# Minibinder mutations against a Streptomyces histidine kinase-like ATPase domain-containing protein

Target sequence: MITAFTLATTLTAVPVSVTQVRHDAMAAAAEHGLDRQHPAVDAWLVALSELASNCVRHAAATSPTFDVRLTIDQDSLALAVHDRHPRQPVALSEPHADDSGGWGLFLVQQLVTEAGGHTSVDPDTDGHGKTILVHLPCSNPTSPAR

Starting minibinder, 73 residues: MSKFTEEERRKGLRRSANLIRNIVIRWREEGHMSDEEFKKLMKIANKKEFTEKDARELVRLLHKLARKYNVEL

Structure prediction before any mutation:
Amino acid sequence: MITAFTLATTLTAVPVSVTQVRHDAMAAAAEHGLDRQHPAVDAWLVALSELASNCVRHAAATSPTFDVRLTIDQDSLALAVHDRHPRQPVALSEPHADDSGGWGLFLVQQLVTEAGGHTSVDPDTDGHGKTILVHLPCSNPTSPAR
Amino acid sequence: MSKFTEEERRKGLRRSANLIRNIVIRWREEGHMSDEEFKKLMKIANKKEFTEKDARELVRLLHKLARKYNVEL
């Protein structure tokens, strides 16, 4: 598999970080000739925004940072979002939002599946964090403009 | 897909501190921060070695100030 682009970074869990990493993803998409109207590209960008926003929502309580990896491969788009917030009891879930990640993950899973991809969750070995992974099939140009 | 490295985290934390510095400057200019609050936040954001502990303190302080001045973070 040929990787055309990868970015891995850690961000402080504040709203400007979501804006910045979405901008990074949009800049990478533009640099590699991706069509933002393509369902996989749209799903990739929306999933990033939703997962990163979820990390920010939890930051005031537990985790001050989150990690993001963005990948453009020849045949796919990938995203990984990792944080270390402690498991919240169900009793602390907000009344008209679902628990701390269930609604956002549900929306991401639906959008990614509709675009032909899949999501998965990789818990940390210590049980105090997790990585949410998104993989989207997408035929991408193999190099940026020369 | 490999996990995130410590070097990636360190570089990202520095970039995040720089982004937060811009928020702090803007809030000061808009009247949403006292001189003492500004000095405190900038001292943390300008640390040579910006750590996860520093990020935790900055996030806490920013949320406190957002509530105090009724602004969006």

The site on this Streptomyces protein spans strand residues, including A8 to T12 and D67 to R69, a helix bearing V16, Q20 and D24, and a loop around P64. The binder faces it with its first and third helices and both terminal loops. All structures and outcomes here are computed, and none rests on a measured affinity.

## Trial 1: G12N

What happens when G12, in the binder's first helix, becomes asparagine?

Result: Predicted binding is greatly reduced. G12 only grazes target T9 and T10, and the variant cannot be placed reliably on the target. Glycine may let the helix approach the strand more closely than asparagine allows.

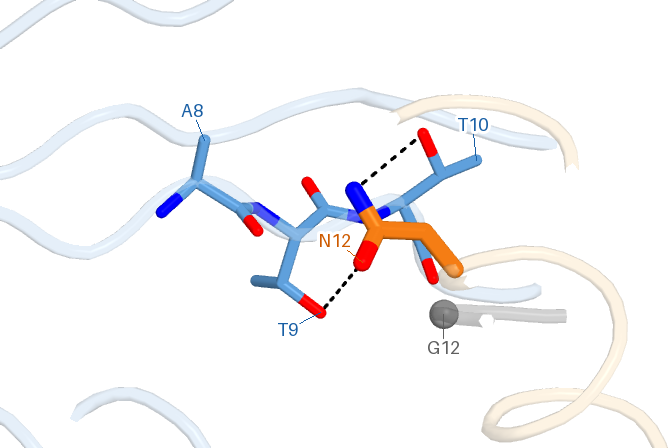
G12N near target A8, T9 and T10, with the old side chain gray, the new one orange and target residues blue. Dashes in these pictures mark polar contacts in a single prediction; the text goes by what most predictions agree on, which may be fewer bonds.

## Trial 2: A55L

How does leucine fare in place of A55, in the binder's third helix?

Result: The predicted effect is strongly negative. A55 rests against target P64, whereas the leucine variant has no dependable binding arrangement. The space beside the proline may be too tight for a larger side chain.

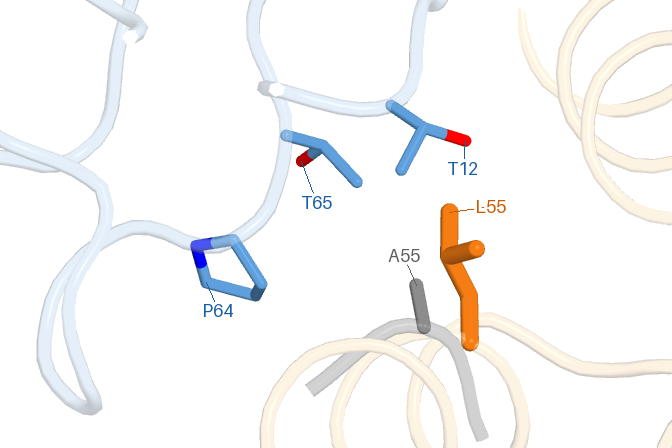
A55L with target T12, P64 and T65.

## Trial 3: F4Y

What does adding a hydroxyl to F4, in the binder's N-terminal loop, do?

Result: Predicted binding is reduced. F4 nestles among target A8, D67, V68, R69 and H82. With tyrosine the binder's placement is uncertain, perhaps because this patch poorly accommodates a polar tip on the ring.

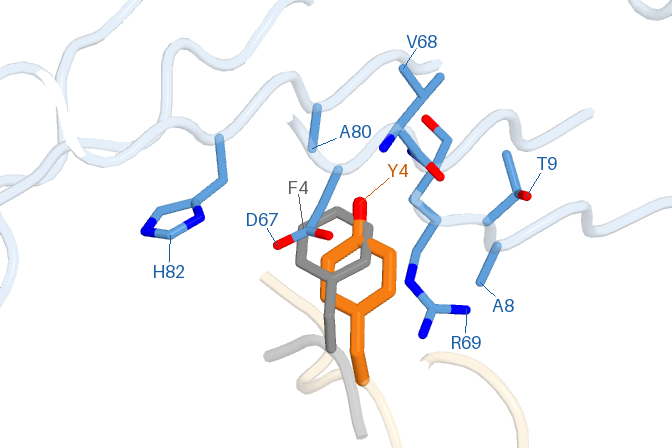
F4Y among target A8, D67, V68, R69 and H82.

## Trial 4: I20L

Does exchanging I20 for its isomer leucine, in the binder's first helix, matter?

Result: Predicted binding is improved, and I20L is carried forward. Both side chains touch target T12. Elsewhere, binder S2 and the K3 backbone gain hydrogen bonds to target R69, and binder V59 meets target T12. Leucine branches farther from the backbone and generally suits helices better, so it may let the binder settle differently.

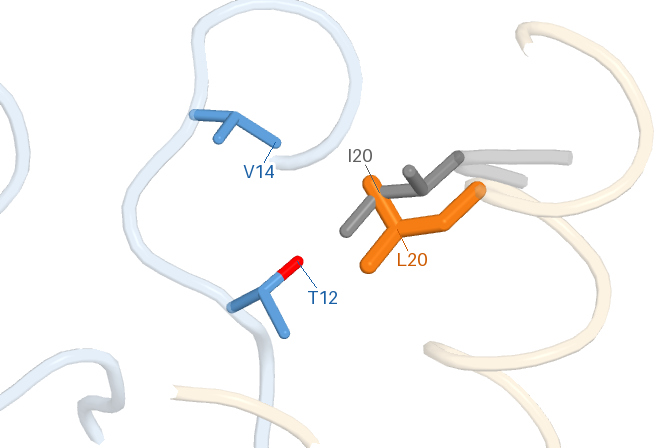
I20L beside target T12 and V14.

## Trial 5: F4E

With I20L in place, what follows from turning binder F4 into glutamate?

Result: The mutation has a large negative predicted effect, and no reliable complex emerges. Glutamate gives up the ring that covers the target strands, and it probably brings a negative charge close to target D67.

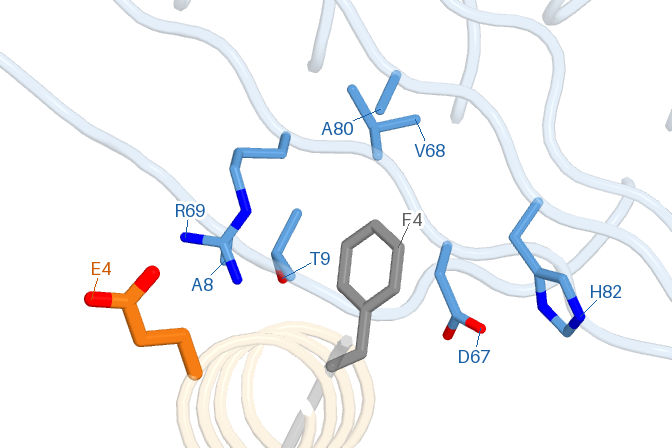
F4E laid onto the earlier design's pose, with target A8, D67, V68, R69 and H82.

## Trial 6: K3H

How does histidine compare with K3 in the binder's N-terminal loop?

Result: The predicted effect is positive, making K3H/I20L the best design so far. K3 offers only a backbone hydrogen bond to target R69. H3 keeps it, hydrogen-bonds to target D122 and lies against target T131 and L133. Binder F4 and R9 also gain packing, with target A80 and D67 respectively, while binder M1, S2 and R56 lose contacts. A compact ring that can both pack and hydrogen-bond seems to suit this partly polar surface.

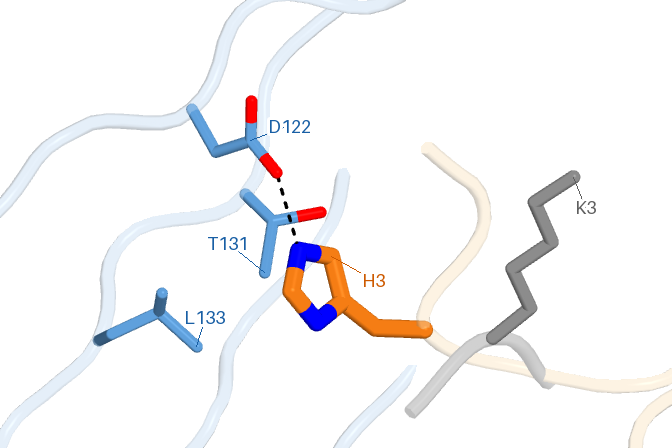
K3H with target D122, T131 and L133.

## Trial 7: R9L/R56D

What if binder R9, in the first helix, becomes leucine while R56, in the third, becomes aspartate?

Result: Predicted binding is sharply reduced, and the binder sits differently. R9's salt bridge to target D67 and R56's packing against target P64 disappear. L9 has no lasting partner, and D56 merely brushes target G101 and W103. Losing the salt bridge plausibly matters, but the two mutations cannot be judged separately.

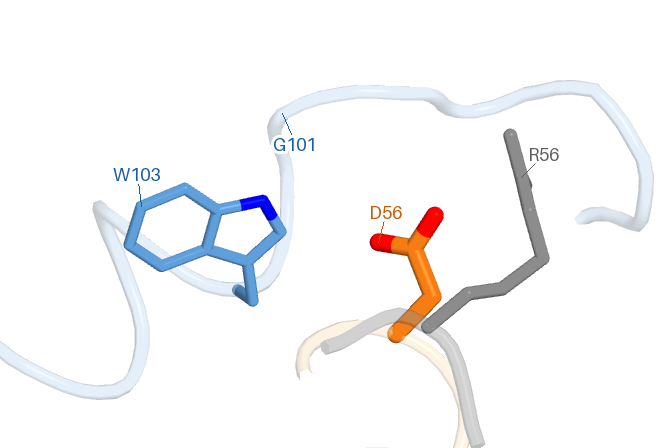
R56D near target G101 and W103, with the old binder laid onto the new pose.

## Trial 8: F4E

How does glutamate at binder position 4 fare with H3 as its neighbor?

Result: Again the predicted effect is strongly negative. F4 here contacts target A8, D67, V68, R69, A80 and H82, and without it the binder finds no convincing placement. H3 apparently cannot compensate for the missing ring.

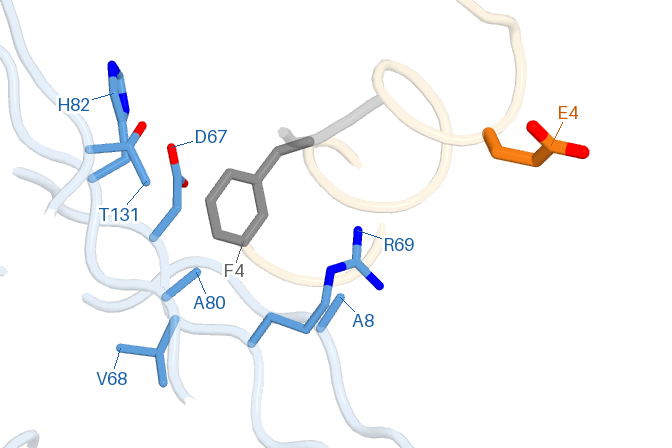
F4E laid onto the earlier design's pose, with target D67, R69, A80, H82 and T131.

## Trial 9: E52D

What comes of shortening E52, in the binder's third helix, to aspartate?

Result: Predicted binding is greatly reduced. Either acid hydrogen-bonds to target T65, and binder R56 even regains a hydrogen bond to the backbone of target T62. The contacts do not explain the loss.

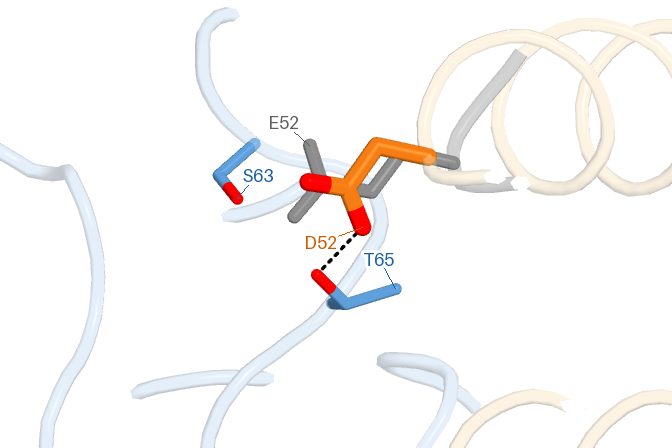
E52D beside target S63 and T65.

## Trial 10: L73T

Does it matter if the binder's C-terminal L73 becomes threonine?

Result: It does, with a large negative predicted effect. L73 leans on target V14, while the variant's position on the target is unresolved. A smaller, more polar side chain probably covers that hydrophobic valine less well.

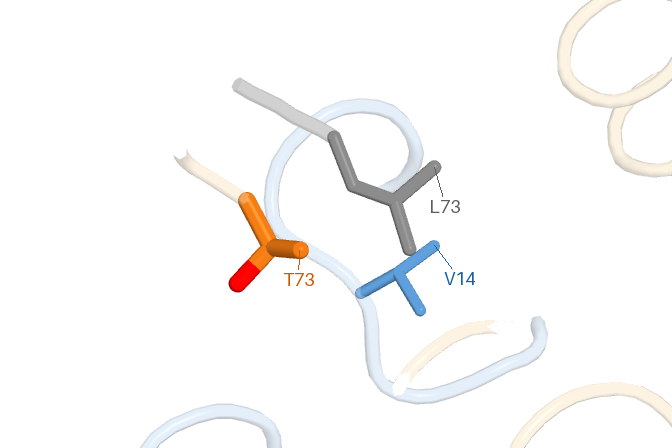
L73T next to target V14.

## Trial 11: H3T

What is the effect of threonine in place of binder H3?

Result: Predicted binding is reduced. The backbone hydrogen bond to target R69 survives, but the contacts with target D122, T131 and L133 vanish, as does the added packing by binder F4 and R9. Neither lysine nor threonine makes those contacts, which suggests that the histidine ring supplies the advantage.

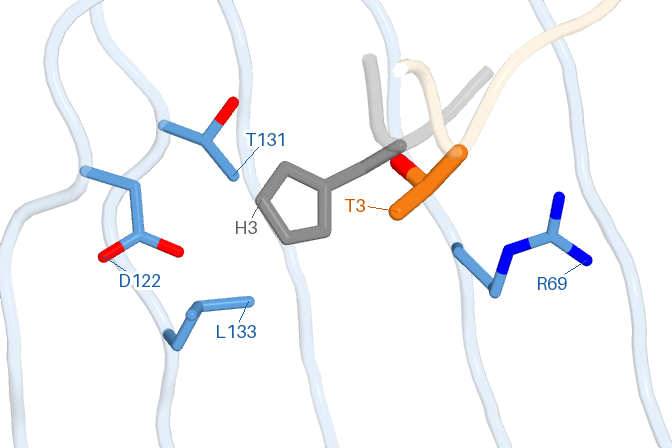
H3T with target R69, D122, T131 and L133.

## Trial 12: E8Q

How does the design respond when E8, in the binder's first helix, becomes glutamine?

Result: The predicted effect is negative. Q8 still touches target A8 but, being neutral, loses the salt bridge to target R69. New contacts by binder R15, S16 and R56 do not make up the difference, so the charge appears useful.

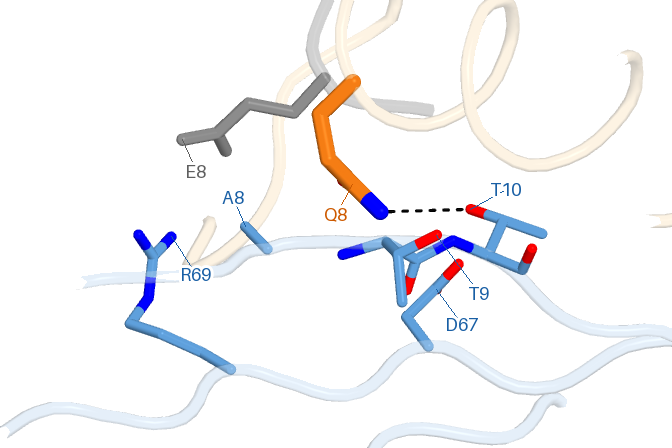
E8Q near target A8, D67 and R69.

## Trial 13: V59H

What happens with histidine at V59, in the binder's third helix?

Result: Predicted binding is much reduced. V59 sits against target T12 and V14. H59 keeps T12, trades V14 for target A59 and P64, and hydrogen-bonds to the backbone of target A13. Binder S16 and L20 add packing too. These contacts do not readily explain the outcome, though burying a larger, polar ring may carry a cost.

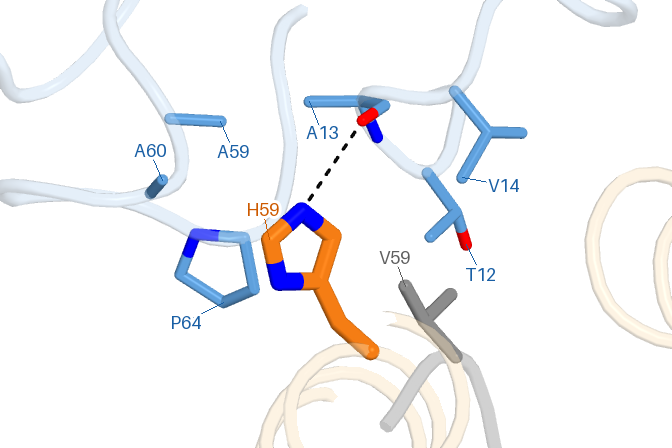
V59H among target T12, A13, V14, A59 and P64.

## Trial 14: F4W/S16W

How do tryptophans fare at both binder F4 and the first-helix residue S16?

Result: Together they have a strongly negative predicted effect. Beforehand, F4 fits against the strands around target V68, and S16 hydrogen-bonds to the backbone of target T10. The variant yields no trustworthy arrangement, and either bulky ring could be crowding the interface.

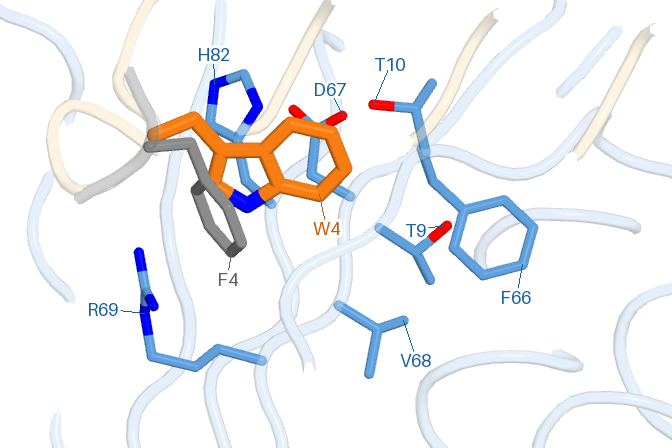
F4W laid onto the earlier design's pose, with target D67, V68, R69 and H82.

## Trial 15: I23V/L65I

What follows when binder I23, in the first helix, becomes valine and L65, in the third, becomes isoleucine?

Result: Predicted binding is improved, and both mutations join the best design so far. V23 touches target V16 as I23 does, and binder position 65 has no persistent target contact in either form. The contacts leave the gain unexplained, and neither mutation can be credited alone.

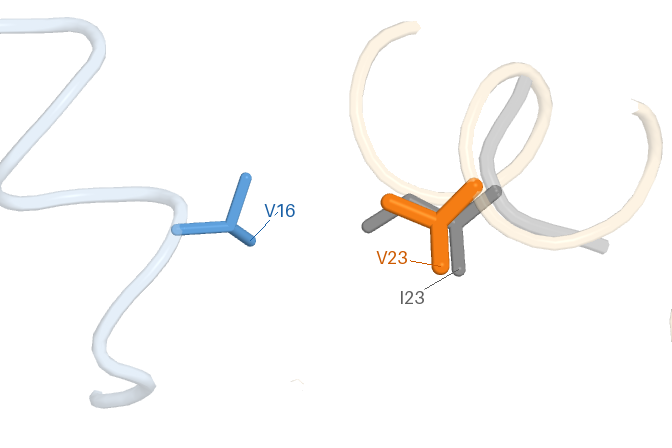
I23V beside target V16.

## Trial 16: L19I/L20F

How do isoleucine at L19 and phenylalanine at L20, neighbors in the binder's first helix, affect the design?

Result: The pair sharply reduces predicted binding. I19 keeps contact with target Q20 but loses target V16, while F20 reaches target V14 as well as T12. Binder S16 swaps its hydrogen bond to the target T10 backbone for one to T12. The helix may be sitting less favorably, through either mutation or both.

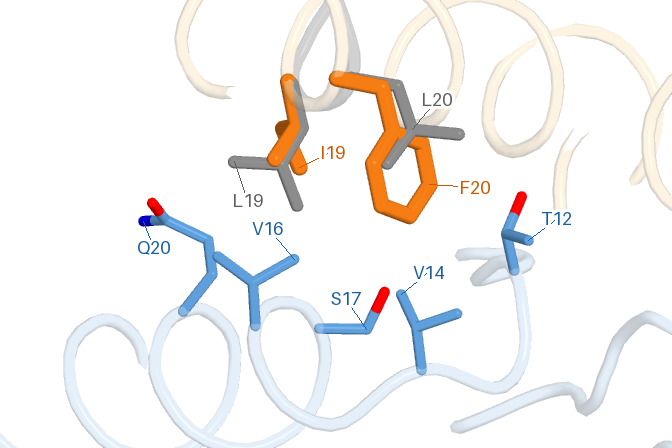
L19I/L20F with target T12, V14, V16, S17 and Q20.

## Trial 17: A55M/H63W

What if A55 becomes methionine and H63 becomes tryptophan, both in the binder's third helix?

Result: The predicted effect is large and negative. A55 lightly touches target T12, P64 and T65, H63 skims target V14, and the variant cannot be positioned with confidence. Crowding at position 55 would agree with A55L, but tryptophan may also contribute.

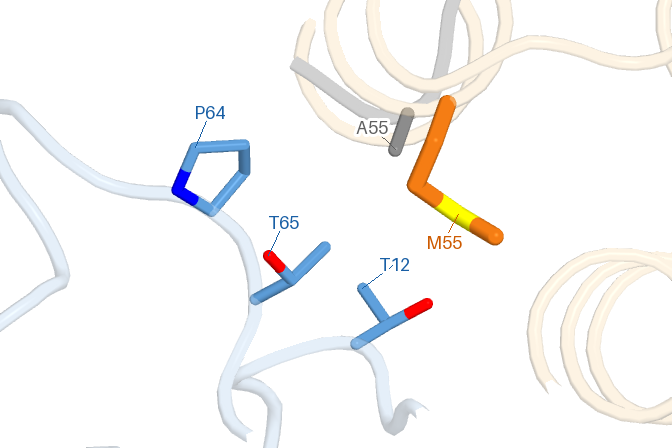
A55M near target T12, P64 and T65.

## The overall best design

The best design is K3H/I20L/I23V/L65I, from trial 15. Its modelled interface is confident, and its predicted binding is greatly improved over the start.

Final sequence: MSHFTEEERRKGLRRSANLLRNVVIRWREEGHMSDEEFKKLMKIANKKEFTEKDARELVRLLHKIARKYNVEL

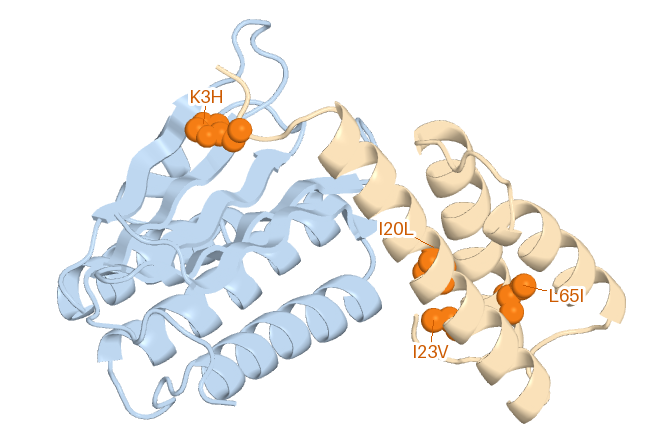
The final complex, with the target pale blue, the binder pale orange and side chains that differ from the start as orange spheres.

## What this target wants from a binder

Against the target's strands, the predictions favor histidine at binder position 3, reaching target D122, T131 and L133, and phenylalanine at 4, lying over target D67 to R69. They also favor glutamate at 8, paired with target R69. Binder R9, paired with target D67, and R56, at the target's P64 loop, look worth keeping, although they are changed only together.

Around target T12 to V16, the predictions favor moderate-sized aliphatic side chains: binder L20, V59 and L73. Binder V23 and I65 are supported only as a pair. Where the chains approach closely, small residues are preferred, namely binder G12 and A55. Glutamate is preferred to aspartate at binder position 52, for reasons the contacts do not reveal.

The predictions disfavor enlarging those small residues, putting tyrosine or glutamate at position 4, neutralizing position 8, and replacing V59 or L73 with the polar residues tried. They also caution against judging by added contacts alone, since V59H touches more of the target yet greatly reduces predicted binding.